Target, a SWIM-type domain-containing protein from Halobacteria: MAITQSTDVQDDVDGRDRRALREPMVVVQAAPQLYVVYSGEFDRYRVDLEYPPSCECDDWHYRQPDGGCKHARRVLFTIGRREIPDVAGIDPTLPAQRKRMDE

Starting binder, a nanobody: QVQLQESGGGLVQPGGSLRLSCAASGRIYSTSIMSWFRQAPGKEREFVATAGWNGGSTFYADSVQGRFTVSRDNAKNTVYLQMNSLKPEDTAVYYCAIDQVSRRGPSYDYWGQGTQVTVSS

Here is the predicted structure of the unmutated complex.
Amino acid sequence: MAITQSTDVQDDVDGRDRRALREPMVVVQAAPQLYVVYSGEFDRYRVDLEYPPSCECDDWHYRQPDGGCKHARRVLFTIGRREIPDVAGIDPTLPAQRKRMDE
Amino acid sequence: QVQLQESGGGLVQPGGSLRLSCAASGRIYSTSIMSWFRQAPGKEREFVATAGWNGGSTFYADSVQGRFTVSRDNAKNTVYLQMNSLKPEDTAVYYCAIDQVSRRGPSYDYWGQGTQVTVSS
């Protein structure tokens, strides 16, 4: 099968980035570099961006994915350290929080 | 050990206002996050509003956006919920919660006993 390059930016987005952009999540800052992500039925995940970075979720605990779990990526998108791509279906809470949150 | 005490609930007519307070006592972390939840009869508990560090991390459920305002007085370890333009659908027990977030070691969450808000003619 030939490799077909997508012309839609959405097709090139990493799966964890996609979930971080589209799933309903609320990011709340607890201290410099320390955040809590509320997702689903208000499940709570601590995301610490200090070295070494960490998250309380199972994906981080068991897999330590390069670039972070979806919660860490959501924090990075929200605080402006990761550029939000021009894709459809972005959870509207994300850009709303980005306007209100400073590093 | 942390204890939370809500107050300010009661009976109010549609369109009215109430102000809820939640005072936290005990060892309160500077990294704490204080939130409001509610539970109506026969329904699951739902998020209402949260106030995070430095007051800049406020967030509201869609159903209350524009009508409710959360604020926090860190000197008193107290979070407030100003509820305006109340509707019968806002009838619920309102709970205060605090997330004691730590960079190293466990985080703890604590919940108040709840205060009843009833919006009815």

The site is mostly a β-strand surface. It offers nonpolar target residues V26, V28, A30, L34 and V36, along with Y38 and the positively charged R44 and R46. Numbering runs sequentially along each chain, with no antibody scheme, and residues belong to the binder unless marked as the target's. Every structure and binding effect here is a computational prediction, with nothing measured.

Initially, I33 in CDR1 and V101 in CDR3 cover the nonpolar patch, while W53 in CDR2 forms a backbone-to-backbone hydrogen bond with target Q29. D99 in CDR3 hydrogen-bonds to target Y38 and makes a salt bridge with target R44. Each candidate is built on the current lead and compared with it, beginning with the starting binder.

Q: Does binding get better or worse with Q100N and S102E, both in CDR3?

A: Most likely neither, by prediction. N100 gains a backbone hydrogen bond with target R44, but E102 loses serine's backbone bond with target R46, and R104 now lies near that like-charged arginine. Gains and losses may cancel. The lead stays.

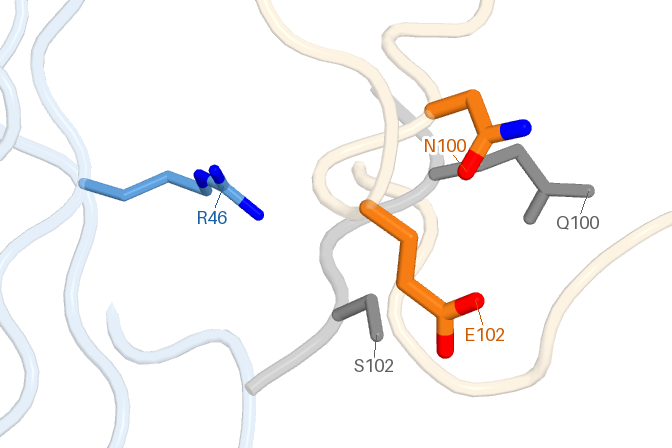
Q100N and S102E near target R46, with old side chains gray, new ones orange and target residues blue. These views use one predicted model apiece and draw its polar contacts as dashes; some don't hold up in repeat predictions, and the text doesn't count them.

Q: Do G56R in CDR2 and S102R in CDR3 make the binder stickier?

A: No, it is predicted to be about equally sticky. Position 56 has no lasting contact either way, and position 102 trades its backbone hydrogen bond with target R46 for one with target R44. The added positive charges find no acidic partner, and neither change is kept.

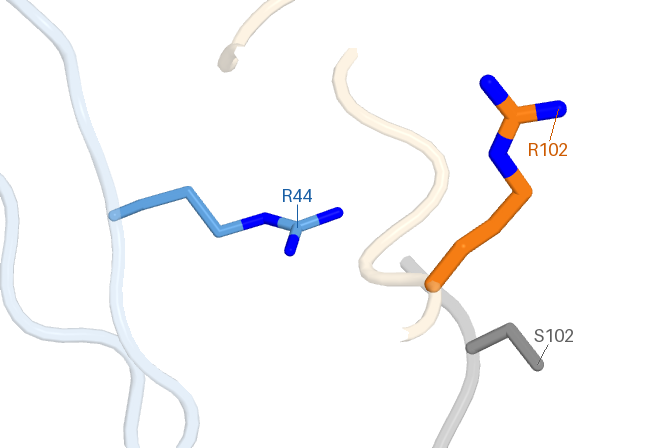
S102R near target R44, with the old binder laid onto the new pose.

Q: Do T31W in CDR1 and G56W in CDR2 leave binding intact?

A: No, they impair predicted binding. T31 rested against target A30 and L34, while G56 was free. The candidate cannot be placed reliably, so its contacts offer no explanation, though tryptophan may be too large at 31. Both changes are dropped.

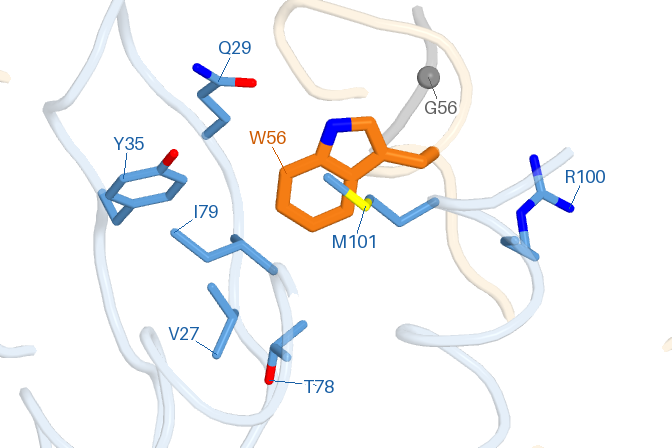
G56W with target residues including V27, Q29, Y35 and R100.

Q: Is the version with V101I and Y108E, both in CDR3, a better binder than the current lead?

A: Yes, it is predicted to be better. I101 meets the same target residues as valine (A30, L34, V36 and R46), and its extra carbon may fill that patch more fully. E108 brings a negative charge to the edge of target R44, where tyrosine had no stable contact. S107 also gains a hydrogen bond to target E56. Either change could be responsible, and both enter the new lead.

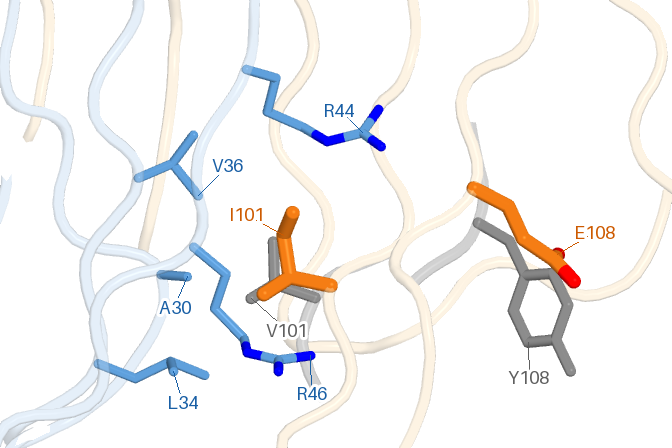
V101I and Y108E with target A30, L34, V36, R44 and R46.

Q: Does a candidate with D99G and S107R in CDR3 outperform the current lead?

A: No, it underperforms badly in the prediction. Glycine gives up D99's hydrogen bond to target Y38 and salt bridge with target R44. R107 replaces serine's hydrogen bond to target E56 with a salt bridge, but puts positive charge beside target R44. W53 and S57 also lose their bonds to the backbone of target Q29. The lead stays.

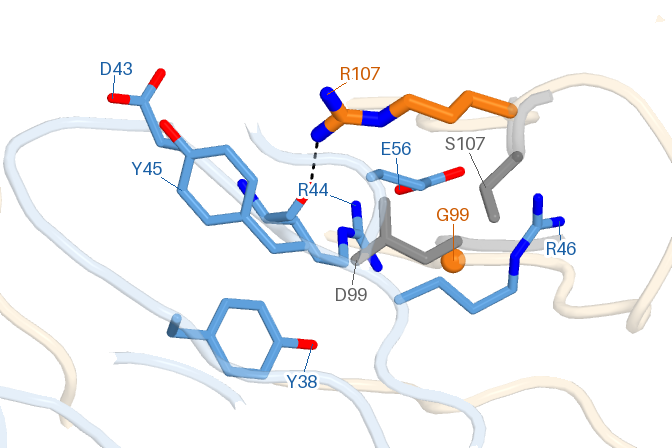
D99G and S107R with target residues including Y38, R44, R46 and E56.

Q: With S30F in CDR1 and S107Y in CDR3, does the binder hold the target more tightly or less?

A: Much less tightly, the prediction suggests. S30 only grazed target A30, while S107 hydrogen-bonded with target R44 and E56. Aromatic rings may crowd these spots, but no dependable binding pose emerges to show it. Neither change is kept.

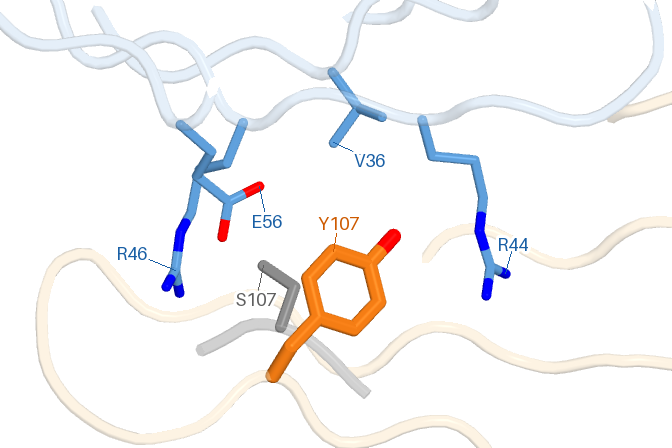
S107Y with target V36, R44, R46 and E56.

Q: Is the binder stickier with T31S in CDR1 and G52S in CDR2?

A: Yes, it is predicted to be stickier. T31 leaned on target L34, whereas S31 just brushes target A30, A31 and L34. Position 52 stays in light contact with target V28 and Q29. S57 and S107 each lose a hydrogen bond, so the contacts do not explain the gain. Both serines join the lead.

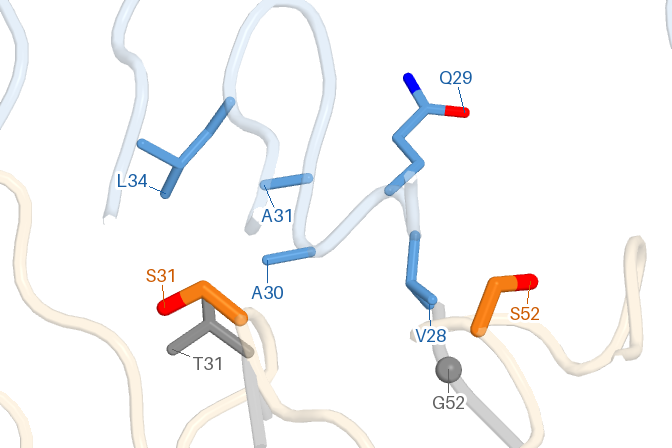
T31S and G52S with target V28, Q29, A30, A31 and L34.

Q: Does binding survive S52L in CDR2 and S107F in CDR3 intact?

A: No, predicted binding is severely impaired. F107 lies against target V36, R44, Y45 and R46, a fuller contact than serine made. L52 still only skims the target, however, and its neighbor W53 loses both its backbone bond to target Q29 and its packing against target Q29 and A30. Leucine may push that loop away. The lead stays.

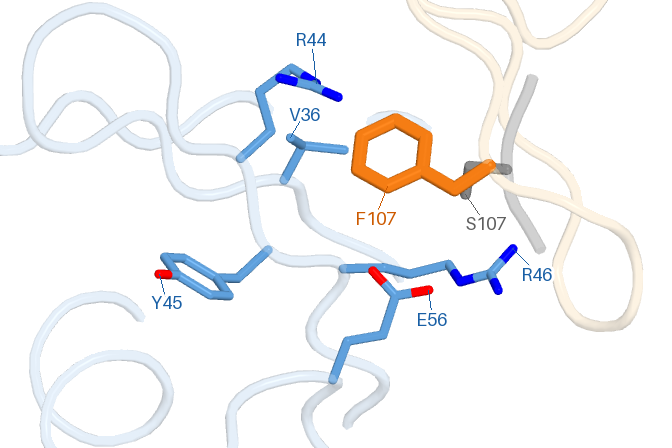
S107F with target V36, R44, Y45, R46 and E56.

Q: Do D99A and S107R in CDR3 give a better binder than the current lead?

A: No, a poorer one is predicted. A99 still touches target R44 but can neither pair with its charge nor hydrogen-bond to target Y38. R107 again bridges to target E56 while sitting close to the positive target R44. The new salt bridge seems not to repay the lost one, and both changes are dropped.

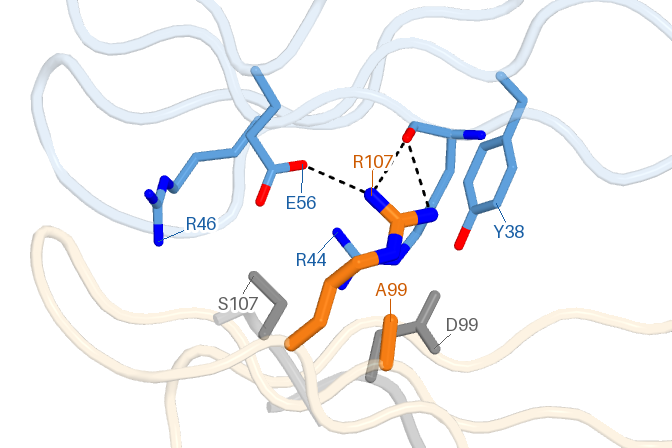
D99A and S107R with target Y38, R44, R46 and E56.

Q: Does the variant with S52G in CDR2 and D99S in CDR3 outperform the current lead?

A: No, it is predicted to underperform. G52 makes the same faint contacts as serine. S99 keeps the hydrogen bond to target Y38 but loses the salt bridge with target R44, and I33 slips off target Y38. The missing charge is a plausible cause, though the glycine may contribute. The lead stays.

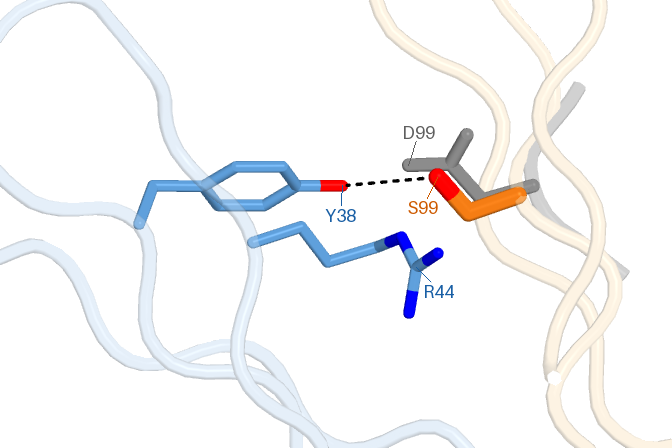
D99S with target Y38 and R44.

Q: Does binding improve or worsen with S31D in CDR1 and D99N in CDR3?

A: It is predicted to worsen sharply. N99 resembles aspartate in shape and still bonds to target Y38, but being neutral it makes no salt bridge with target R44. D31 sets a charge beside the nonpolar target A30, A31 and L34, and W53 loses its hold on target Q29. Either change could be costly, and neither is kept.

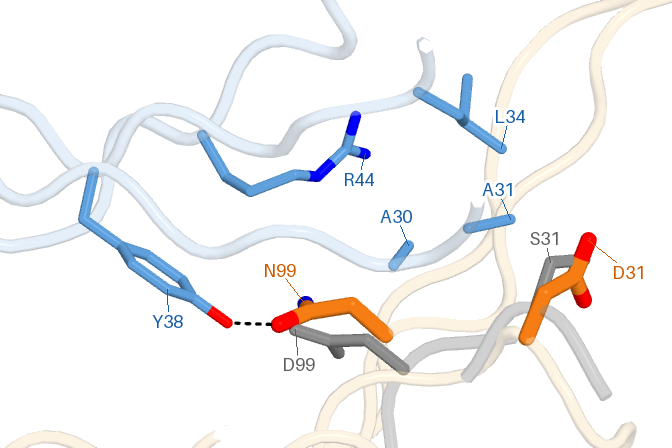
S31D and D99N with target A30, A31, L34, Y38 and R44.

Q: Do I101F and D109H in CDR3 make the binder stickier?

A: No, it is predicted to be far less sticky. F101 keeps target A30, V36 and R46 but loses target L34, so a flat ring may fit less well than a branched chain. H109 hydrogen-bonds to target R44, where aspartate formed a salt bridge. The lead stays.

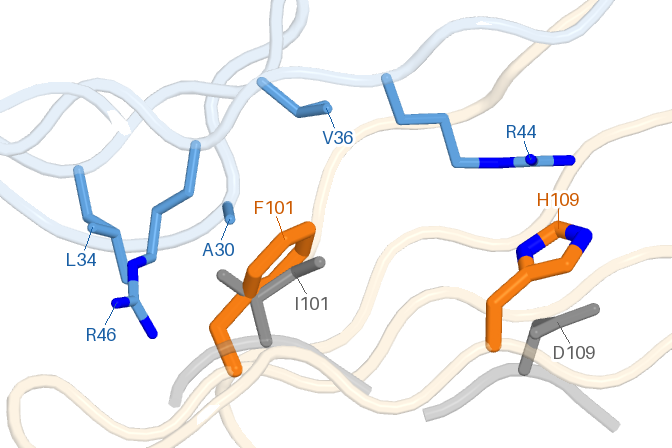
I101F and D109H with target A30, L34, V36, R44 and R46.

Q: Do S32Q in CDR1 and S52L in CDR2 leave binding intact?

A: No, they greatly weaken predicted binding. S32 grazed target A30, and S52 grazed target V28 and Q29, but neither larger replacement stays in contact. W53 again loses its backbone bond with target Q29, strengthening the suspicion that leucine at 52 displaces it. Both changes are dropped.

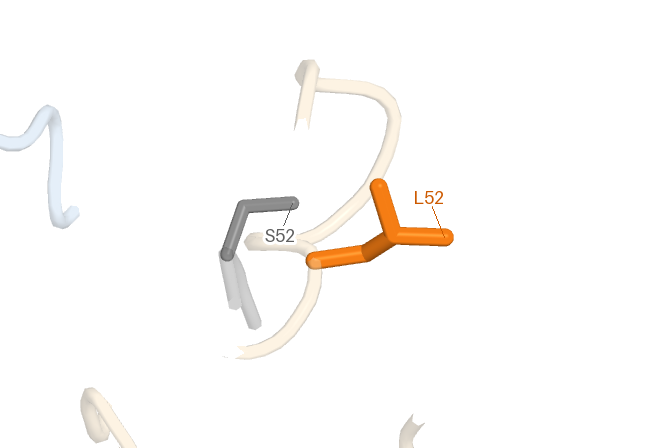
S52L with the old binder laid onto the new pose and no target residue close enough to draw.

Q: Is the version with G56D in CDR2 and S102P in CDR3 a better binder than the current lead?

A: Yes, it comes out as the better predicted binder. D56, like glycine, has no lasting target contact. P102 preserves the backbone hydrogen bond with target R46, while R103 loses some packing against target D48. Proline may stiffen CDR3 in a useful shape, but the contacts do not account for the gain. Both changes enter the lead.

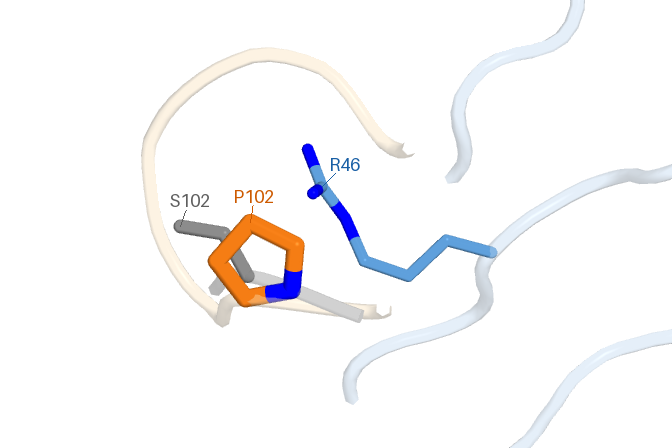
S102P beside target R46.

Q: Does a candidate with S52L in CDR2 and S107A in CDR3 outperform the current lead?

A: No, its predicted binding falls far short. A107 keeps only a slight touch on target R46, and L52 on target Q29. W53 once more loses its backbone bond with target Q29. Leucine at 52 has now accompanied this loss with three different partner changes, making it the likely cause. The lead stays.

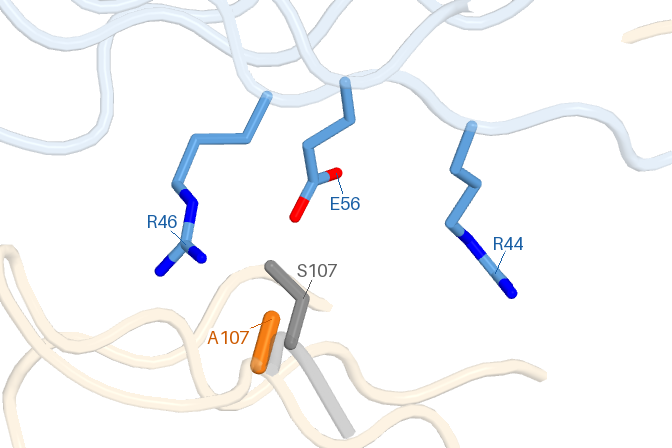
S107A with target R44, R46 and E56.

Q: Is binding stronger or weaker with I33L in CDR1 and E108Q in CDR3?

A: Much weaker, according to the prediction. L33 retains target V28, A30 and V36 but loses target Q29 and Y38, and W53 comes away from target Q29 and A30. Neutral Q108 gives up glutamate's light contact with target R44. Both branching and charge may matter, and neither change is kept.

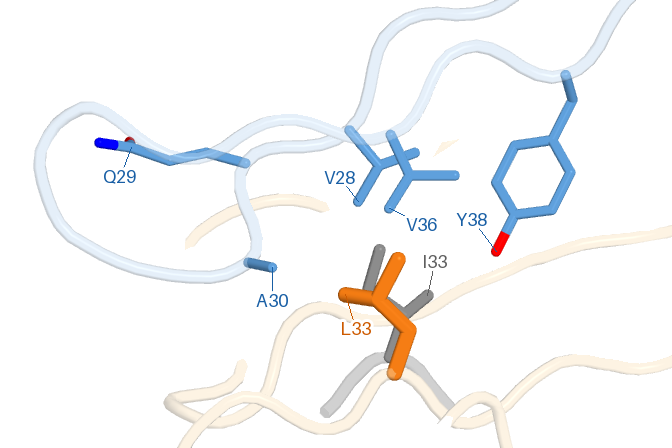
I33L with target V28, Q29, A30, V36 and Y38.

Q: Is the binder stickier with G55S in CDR2 and D109L in CDR3?

A: No, it is predicted to be much less sticky. Position 55 stays clear of the target, and L109 lies against target R44 without aspartate's salt bridge. S52 gains a hydrogen bond to the backbone of target Q29, but W53 loses its own, along with packing on target Q29 and A30. The lead stays.

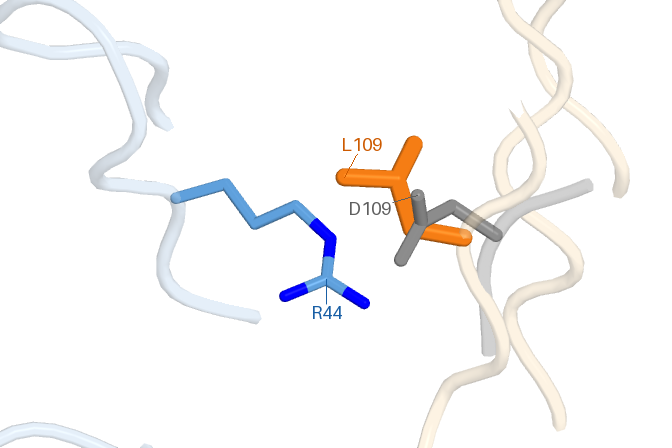
D109L beside target R44.

Q: Do S52G in CDR2 and I101V in CDR3 leave binding intact?

A: No, predicted binding suffers greatly. G52 still skims target V28 and Q29, and V101 meets the same target residues as isoleucine, so the contacts do not explain the drop. Both changes restore smaller starting residues, suggesting that snug filling matters at one position or both. Neither is kept.

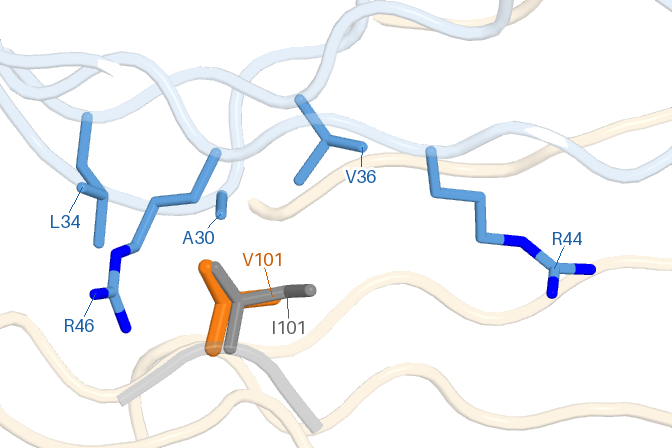
I101V with target A30, L34, V36, R44 and R46.

The best design overall carries T31S, G52S, G56D, V101I, S102P and Y108E. It is predicted to bind far better than the starting binder, with moderate confidence in the modelled interface.

Its sequence: QVQLQESGGGLVQPGGSLRLSCAASGRIYSSSIMSWFRQAPGKEREFVATASWNGDSTFYADSVQGRFTVSRDNAKNTVYLQMNSLKPEDTAVYYCAIDQIPRRGPSEDYWGQGTQVTVSS

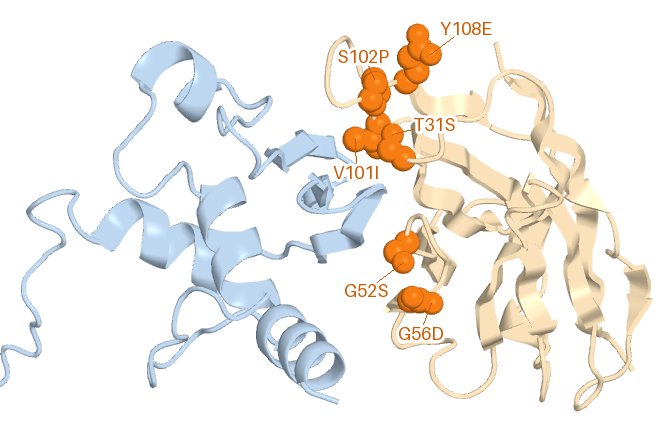
The whole final complex, with the target pale blue, the binder pale orange and side chains that differ from the start as orange spheres.

For this target, the predictions favor branched nonpolar side chains over the patch around target A30 and V36, with isoleucine at both 33 and 101. They favor aspartate at 99 and 109, pairing with target R44, and D99 also bonds to target Y38. Every candidate that replaced either aspartate fared worse, although each carried a second change.

In CDR2, the favored arrangement has a small serine at 52 and W53 bonded backbone to backbone with target Q29. Serine at 31, aspartate at 56, proline at 102 and glutamate at 108 accompany predicted gains, but none is tested alone. Several contacts persist without their residues being varied: F59 against target V26, T93 and Q97, R103 bridging to target D48 and E50, and the G105 backbone bonding with target R46.

The predictions argue against leucine at 52, against removing negative charge near target R44, and against anything that loosens W53. With less certainty, they also disfavor bulky side chains at 30 to 32 and at 107.